# Side-chain changes in a nanobody against fatty acid-binding protein 1

The target was fatty acid-binding protein 1 from Eumalacostraca: MSIAGKYVLSGNEKYADWLSAVGIPADLAAKLEAAKPSLDVTQSGNDIVIKTTAGDKNFTNTITLGKESQATLPGGIEYTVKLTLSGTTLNGTWDFGGKTGTATVEFTADGVTQTMIYNNIASKRIYSRQ

The starting nanobody, numbered sequentially rather than by an antibody scheme, was: DVQLVESGGGLVQAGGSLGLSCAASGTSSKYYFWGWYRQAPGKQREMVATSFTEDDIDYADSAKGRFTISRDNAKNTVYLQMNSLKPEDTAVYYCNYFAFDDDGWMSKYWGQGTQVTVSS

Here is the predicted structure of the unmutated complex.
């Protein structure tokens, strides 16, 4: 099973709470939680390229395994990650403006679950495979 | 269009202090926050301090206890007070300004940078 594929957001858990805790204004956090981005994921060696589309906006991130890489939250908000791949699960840390926590991205036949933890807030973004 | 103007850089001896400022013009965004980043020769640009609000502030480990970010919202200005400077702090310092539109999309703006040189 490959992590490459096309995915569409199908659910969230505590994402607006997590956004607020990391410094996003609460009313913006609610708007960003309501967005339903799609992902186009490809992998070439240690590079995972993620193309994200949300409405008329799109952006591309390249995650280089084992190295600090730029990622993007909804709204075009840039942050950094450092991730390694075990099987079809990415594990590591994220950093946004000095706030940091853990990140897990689990790929299955059904989709992708991204878990981002800050303090005691464990947020999830759940994507279905297309 | 947003313009950022930094000032306050210069040459200082180790143990000394410098204050940087950065003023933004051309914006009336409802939601915004500030950052200071630096780039030393041959290194990647790194975060120094982020002011999400006047009370929600984070520092890089290298800056904690020595640097203080502050802001004057009425003047659209951010400051970085740098104390106990070390030669390792030598870098070009950039302010940035993060503005959100009504849909929550962030635009990121950088100043042209100001050189800080710390001599031993």

All structures and effects on binding described here were computed predictions, and none was measured.

## F33I and F98R

The first step combined F33I in CDR1 with F98R in CDR3, and computed binding went up. Isoleucine kept the contact that binder F33 had made with target F96. R98 also reached F96, whereas the phenylalanine it replaced had no consistent partner. Fuller coverage of this ring may have helped, although neither change was tested alone. Both entered the template, the best design so far and the basis for the next step.

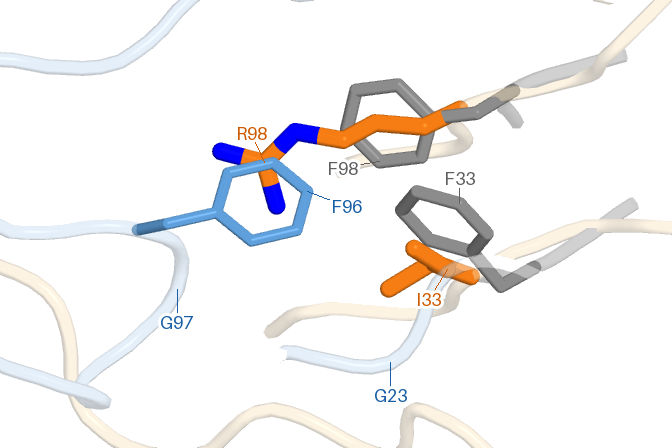
F33I and F98R near target G23, F96 and G97, with old side chains in gray, new ones in orange and target residues in blue. In every panel, a dashed line is a polar contact in that particular model; some don't hold up in repeat predictions, and the text doesn't count them.

## F52D

F52D, in CDR2, was predicted to be very harmful. The phenylalanine had rested against target G23, F96, G97 and K99, bridging separate stretches of the chain, and with aspartate the binder could not be placed reliably. A small, charged group was probably a poor substitute on this largely nonpolar surface. The template kept F52.

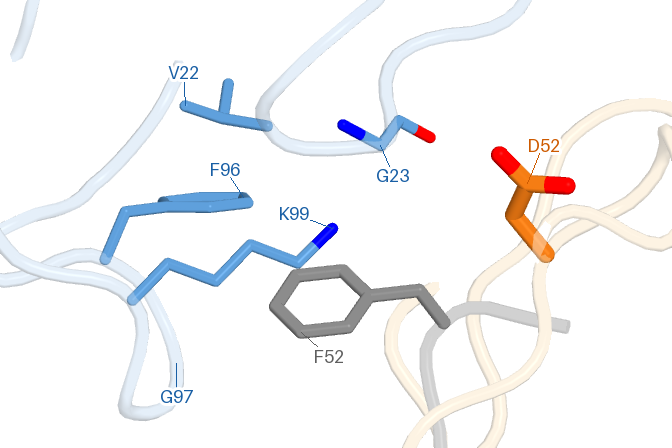
F52D with target V22, G23, F96, G97 and K99.

## D56S

The CDR2 change D56S left the ranking about the same. Aspartate had formed a salt bridge with target K99, which serine only grazed. Binder I33 and R98 also lost contact with target F96, and binder F100 with target I24. The salt bridge appeared dispensable, but the change offered no gain and was not adopted.

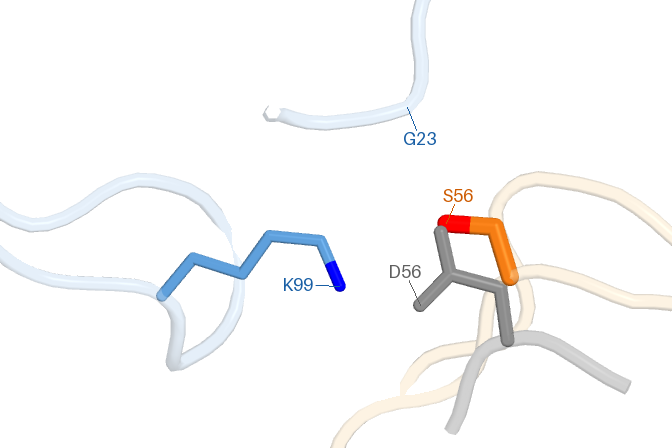
D56S beside target G23 and K99.

## R98L and D102W

With R98L and D102W together in CDR3, the design ranked worse and was set aside. Leucine still lay against target F96, tryptophan preserved the backbone hydrogen bond to target K31, and binder M106 gained contact with target G76. These contacts did not explain the decline.

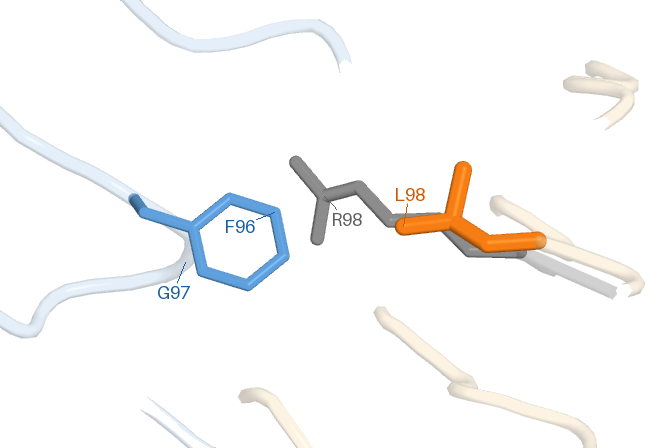
R98L beside target F96 and G97.

## G104Q and M106N

Computed binding fell sharply after the CDR3 changes G104Q and M106N. Like glycine, Q104 only skimmed target L28, L32 and G75. N106 kept the backbone hydrogen bond to target G75 and the contact with I77, while exchanging contact with E78 for packing and a hydrogen bond at G76. Elsewhere, binder K30 formed a salt bridge with target D27, and binder R98 bonded to the backbone of target E78. The added polar bonds may not have repaid the loss of methionine's nonpolar bulk, or the loop may have needed glycine's flexibility. Neither change was retained.

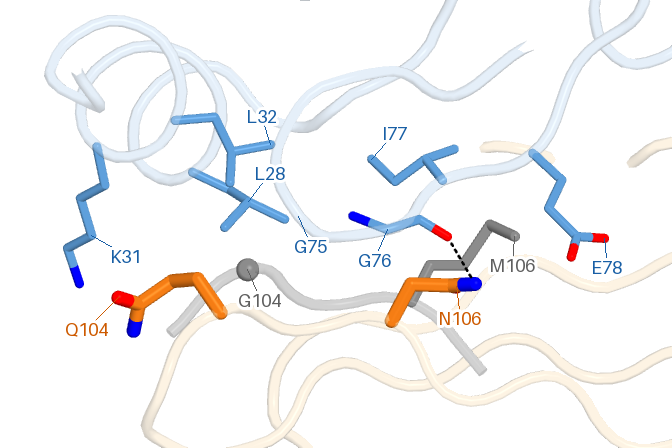
G104Q and M106N with target L28, K31, L32 and G75 to E78.

## F52D and G104F

Pairing F52D with G104F had a negative predicted effect, and the template stood. The binder shifted, leaving D52 against target P25 and F104 against the helical target residues L28 and K31. Binder I33 moved from target F96 to I24 and P25, while binder T50 lost target G97 and binder Y37 met it instead. Since F52D alone had fared worse still, F104 may have partly compensated by supporting a different pose.

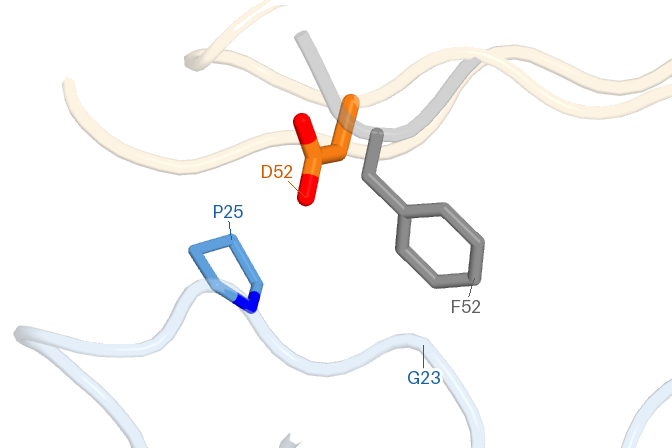
F52D near target G23 and P25, with the old binder superimposed on the new pose.

## F52P

The design carrying F52P ranked far worse and was discarded. Of the phenylalanine's target partners, proline reached only G23. Binder R98 and F100 lost target F96 and I77, respectively, and gains including a salt bridge from binder D58 to target K99 did not compensate. Proline probably lacked the reach to span this patch and may also have strained CDR2.

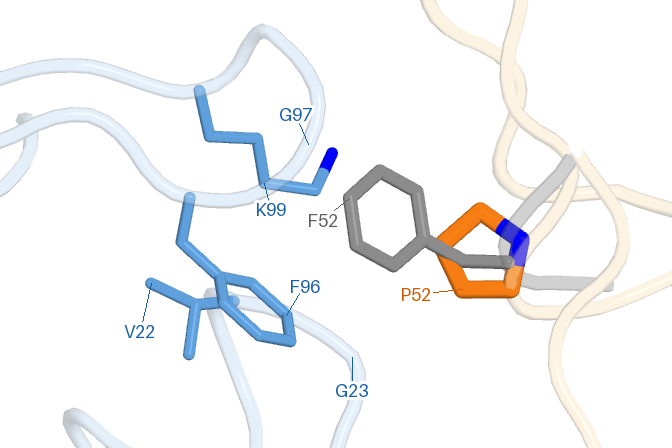
F52P among target V22, G23, F96, G97 and K99.

## T50I

T50I, in CDR2, was predicted to be harmful. Threonine had both touched target G97 and hydrogen-bonded to its backbone, whereas isoleucine, having no hydroxyl, kept only the packing. Binder F52 also lost target G97, and binder I33 and R98 lost target F96. The small polar side chain, which stayed in the template, may therefore have helped to seat its neighbors.

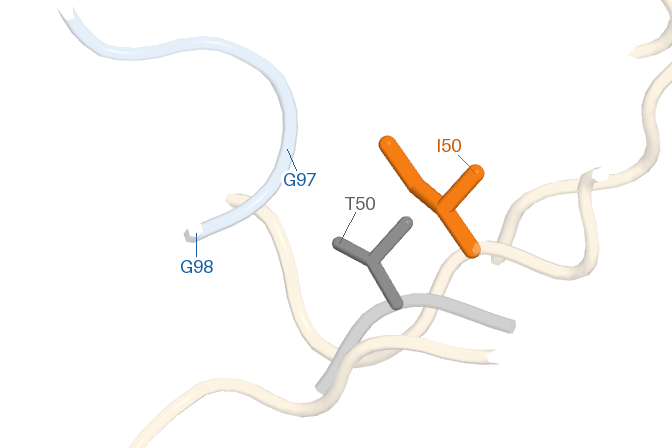
T50I beside target G97 and G98.

## F52W

Computed binding went down with F52W. Tryptophan kept all of the phenylalanine's partners and added target V22, and binder M47, W105 and M106 made new contacts too. However, binder I33, T50 and F100 lost their packing against target F96, G97 and I77, respectively. The larger ring may have displaced the surrounding interface, suggesting that fit mattered more than bulk. Phenylalanine was retained.

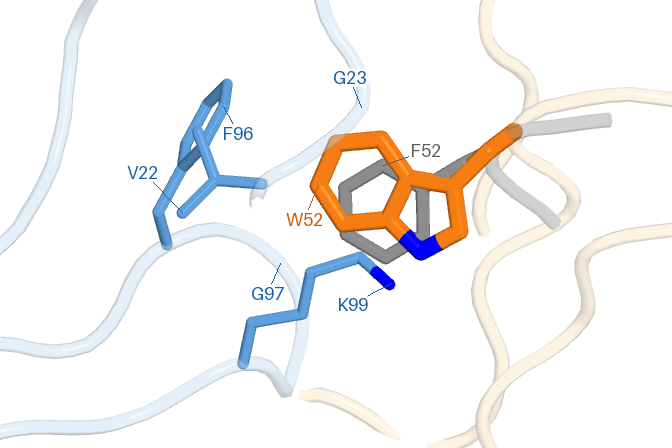
F52W with target V22, G23, F96, G97 and K99.

## I33P and D102Y

The predicted effect of I33P in CDR1 with D102Y in CDR3 was strongly negative, and both were dropped. Previously, I33 had touched target F96 and the D102 backbone had bonded to target K31, but the variant yielded no dependable arrangement of the complex. Proline, which restricts the backbone and lacks an amide hydrogen, was a plausible cause, though its effect was not isolated.

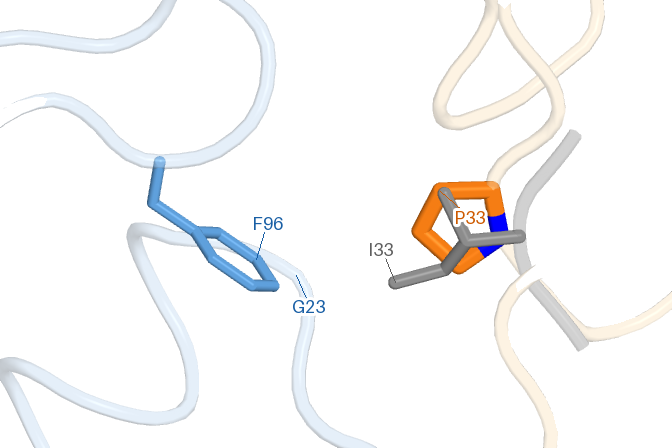
I33P near target G23 and F96.

## D58A

D58A, in CDR2, was predicted to be very helpful and joined the template. Aspartate had lain against target K99 and hydrogen-bonded to its backbone. Alanine settled against target G98 instead, and binder R98 lost contact with target F96. The contacts alone did not account for so large a gain. One possibility is that stripping water from the carboxylate had cost more than its hydrogen bond returned, while a methyl group fitted easily against the glycine loop.

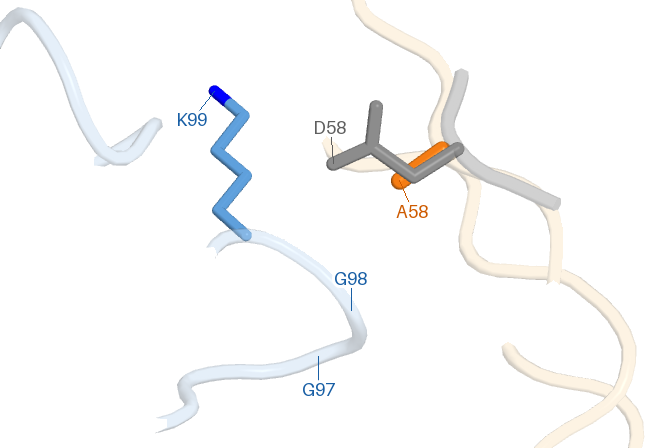
D58A beside target G97, G98 and K99.

## D102E

The conservative CDR3 change D102E was predicted to be harmless, with no benefit to carry forward. The backbone hydrogen bond from this position to target K31 gave way to a marginal contact, suggesting that little depended on that particular bond.

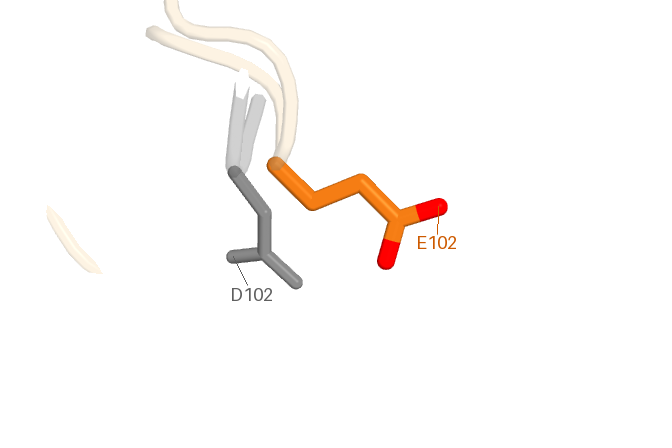
D102E, with no target residue near enough to be drawn.

## Y32A

With Y32A in CDR1, the design ranked better and became the template. Neither tyrosine nor alanine made a persistent contact with the target. Elsewhere, binder R98 regained target F96, while binder F100 lost target I77 and binder M106 lost target E78. The benefit was presumably indirect, perhaps because removing the ring allowed the loops to settle differently.

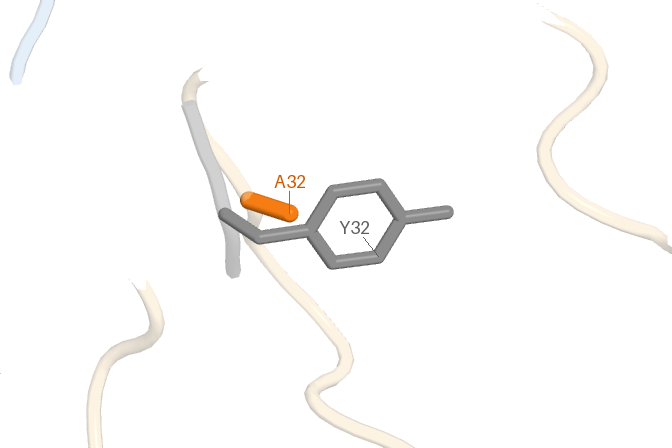
Y32A, with no target residue within drawing distance.

## F100W and K108S

Computed binding held steady when F100W and K108S were made in CDR3, and the template was unchanged. Tryptophan kept the contacts with target I24 and L28 and added P25. Serine gave up the lysine's salt bridge to target E78 and scarcely reached that residue. From this step alone, two neutral changes could not be distinguished from two that cancelled.

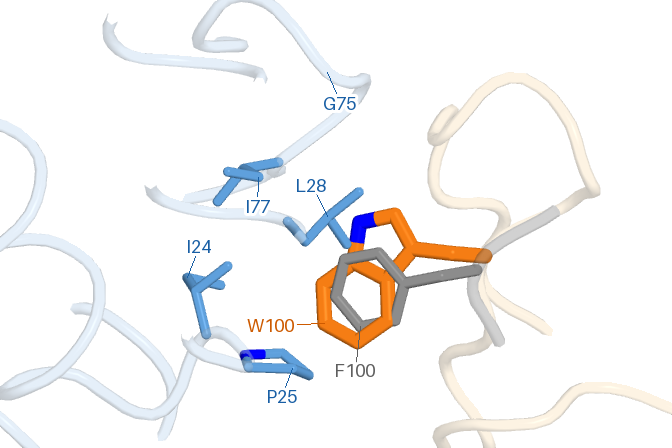
F100W with target I24, P25, L28, G75 and I77.

## Y31M and I33Y

The CDR1 pair Y31M and I33Y had a negative predicted effect and was not kept. Y31 had covered target P25, D27 and L28 and hydrogen-bonded to D27, whereas methionine touched only P25. Y33 stayed against target F96 and added a hydrogen bond to the G23 backbone. Binder R98 lost target F96, while binder F100 regained target I77. Either the loss of the ring and hydroxyl at position 31 or crowding at position 33 could have been responsible.

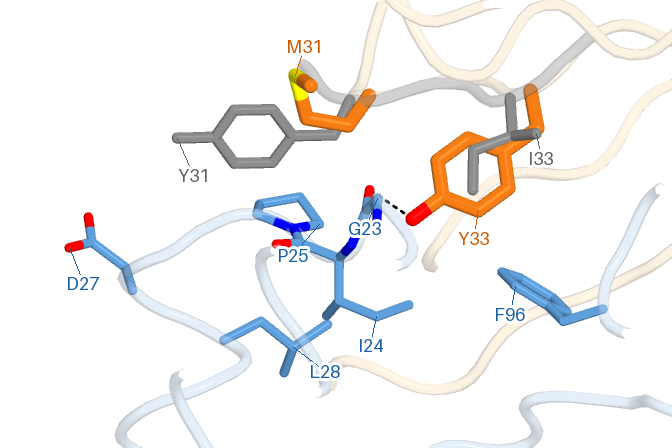
Y31M and I33Y with target G23, I24, P25, D27, L28 and F96.

## T50H and M106H

Introducing T50H in CDR2 and M106H in CDR3 sent computed binding steeply down. Both histidines preserved their predecessors' contacts, with target G97 and G75 to I77 respectively, and H106 added a hydrogen bond to the G76 backbone. Despite gains at target D27 and I77, binder I33 and R98 lost target F96, and the binder's framework residue M47 lost target G97. The rigid rings may have disturbed packing around that loop, but their separate effects were unknown. The template kept T50 and M106.

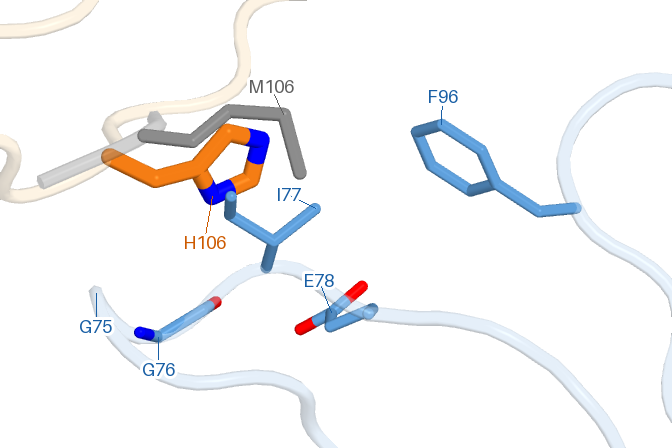
M106H with target G75 to E78 and F96.

## K108S

On its own, K108S ranked about the same as the template and was not adopted. The salt bridge to target E78 again dwindled to a glancing contact. Surface ion pairs often contribute little because water competes for both partners, which may have applied here. The result also implied that F100W had been roughly neutral in the earlier pair.

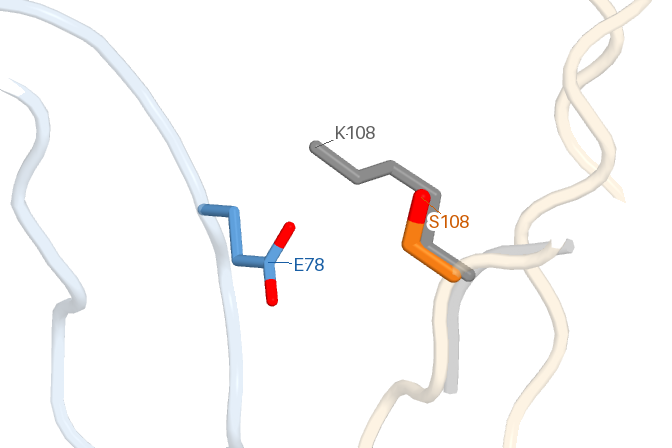
K108S beside target E78.

## F52L and A58I

Together, the CDR2 changes F52L and A58I were predicted to be very harmful. Leucine retained target F96 but lost G23, G97 and K99. Isoleucine pressed against target G98, which alanine had only brushed in this template, and binder M47 lost target G97. Too little coverage at position 52, too much bulk at 58, or both could explain the result. Neither change was carried forward.

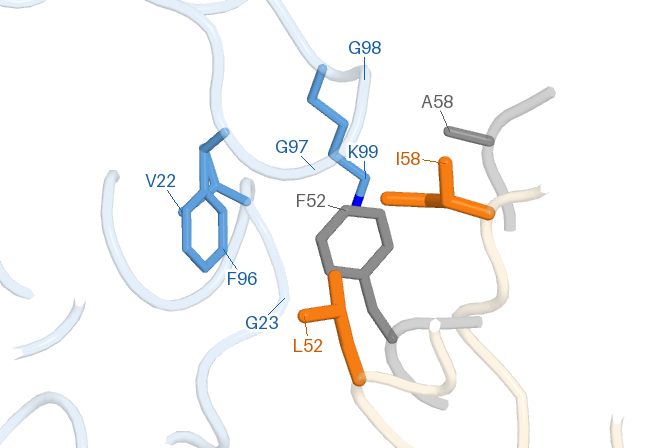
F52L and A58I with target V22, G23 and F96 to K99.

## The resulting design

The best design carried Y32A, F33I, D58A and F98R, ranked far better than the starting nanobody, and had a confidently predicted interface.

Its sequence was: DVQLVESGGGLVQAGGSLGLSCAASGTSSKYAIWGWYRQAPGKQREMVATSFTEDDIAYADSAKGRFTISRDNAKNTVYLQMNSLKPEDTAVYYCNYRAFDDDGWMSKYWGQGTQVTVSS

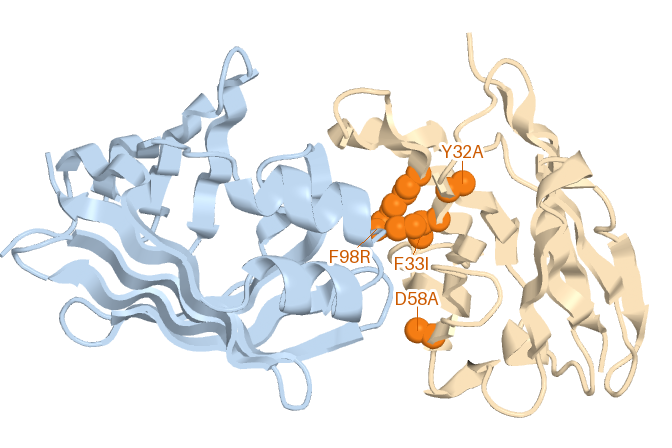
The final complex, with the target in pale blue, the binder in pale orange and side chains that differ from the start as orange spheres.

## What the predictions favored

The predictions favored close packing around target F96 and the adjoining G97 and G98, supplied by binder I33, M47, T50, F52 and R98. At binder position 52, phenylalanine outranked aspartate, proline and tryptophan. Position 50 favored hydrogen-bonding threonine over isoleucine. Alanine was preferred to aspartate at 58, the largest predicted gain, and to tyrosine at 32, away from direct contact.

On the target surface from I24 to L28, the modelled interface used aromatic side chains: binder Y31, which also bonded to target D27, and binder F100, where tryptophan appeared tolerable. Binder W105 and M106 covered the target segment from P74 to I77, with W105 also reaching target K57 and F59, although its importance was never tested. The backbone bond to target K31 came from binder D103 in the final model. The salt bridges from binder D56 and K108 each appeared dispensable.

The predictions argued against shrinking or enlarging binder F52 and against removing the hydroxyl of T50. With less certainty, because the changes came in pairs, they also disfavored methionine at 31, proline or tyrosine at 33, bulk at 50 or 58, and polar replacements for M106. Overall, preserving the fit around target F96 seemed to matter more than adding hydrogen bonds or salt bridges.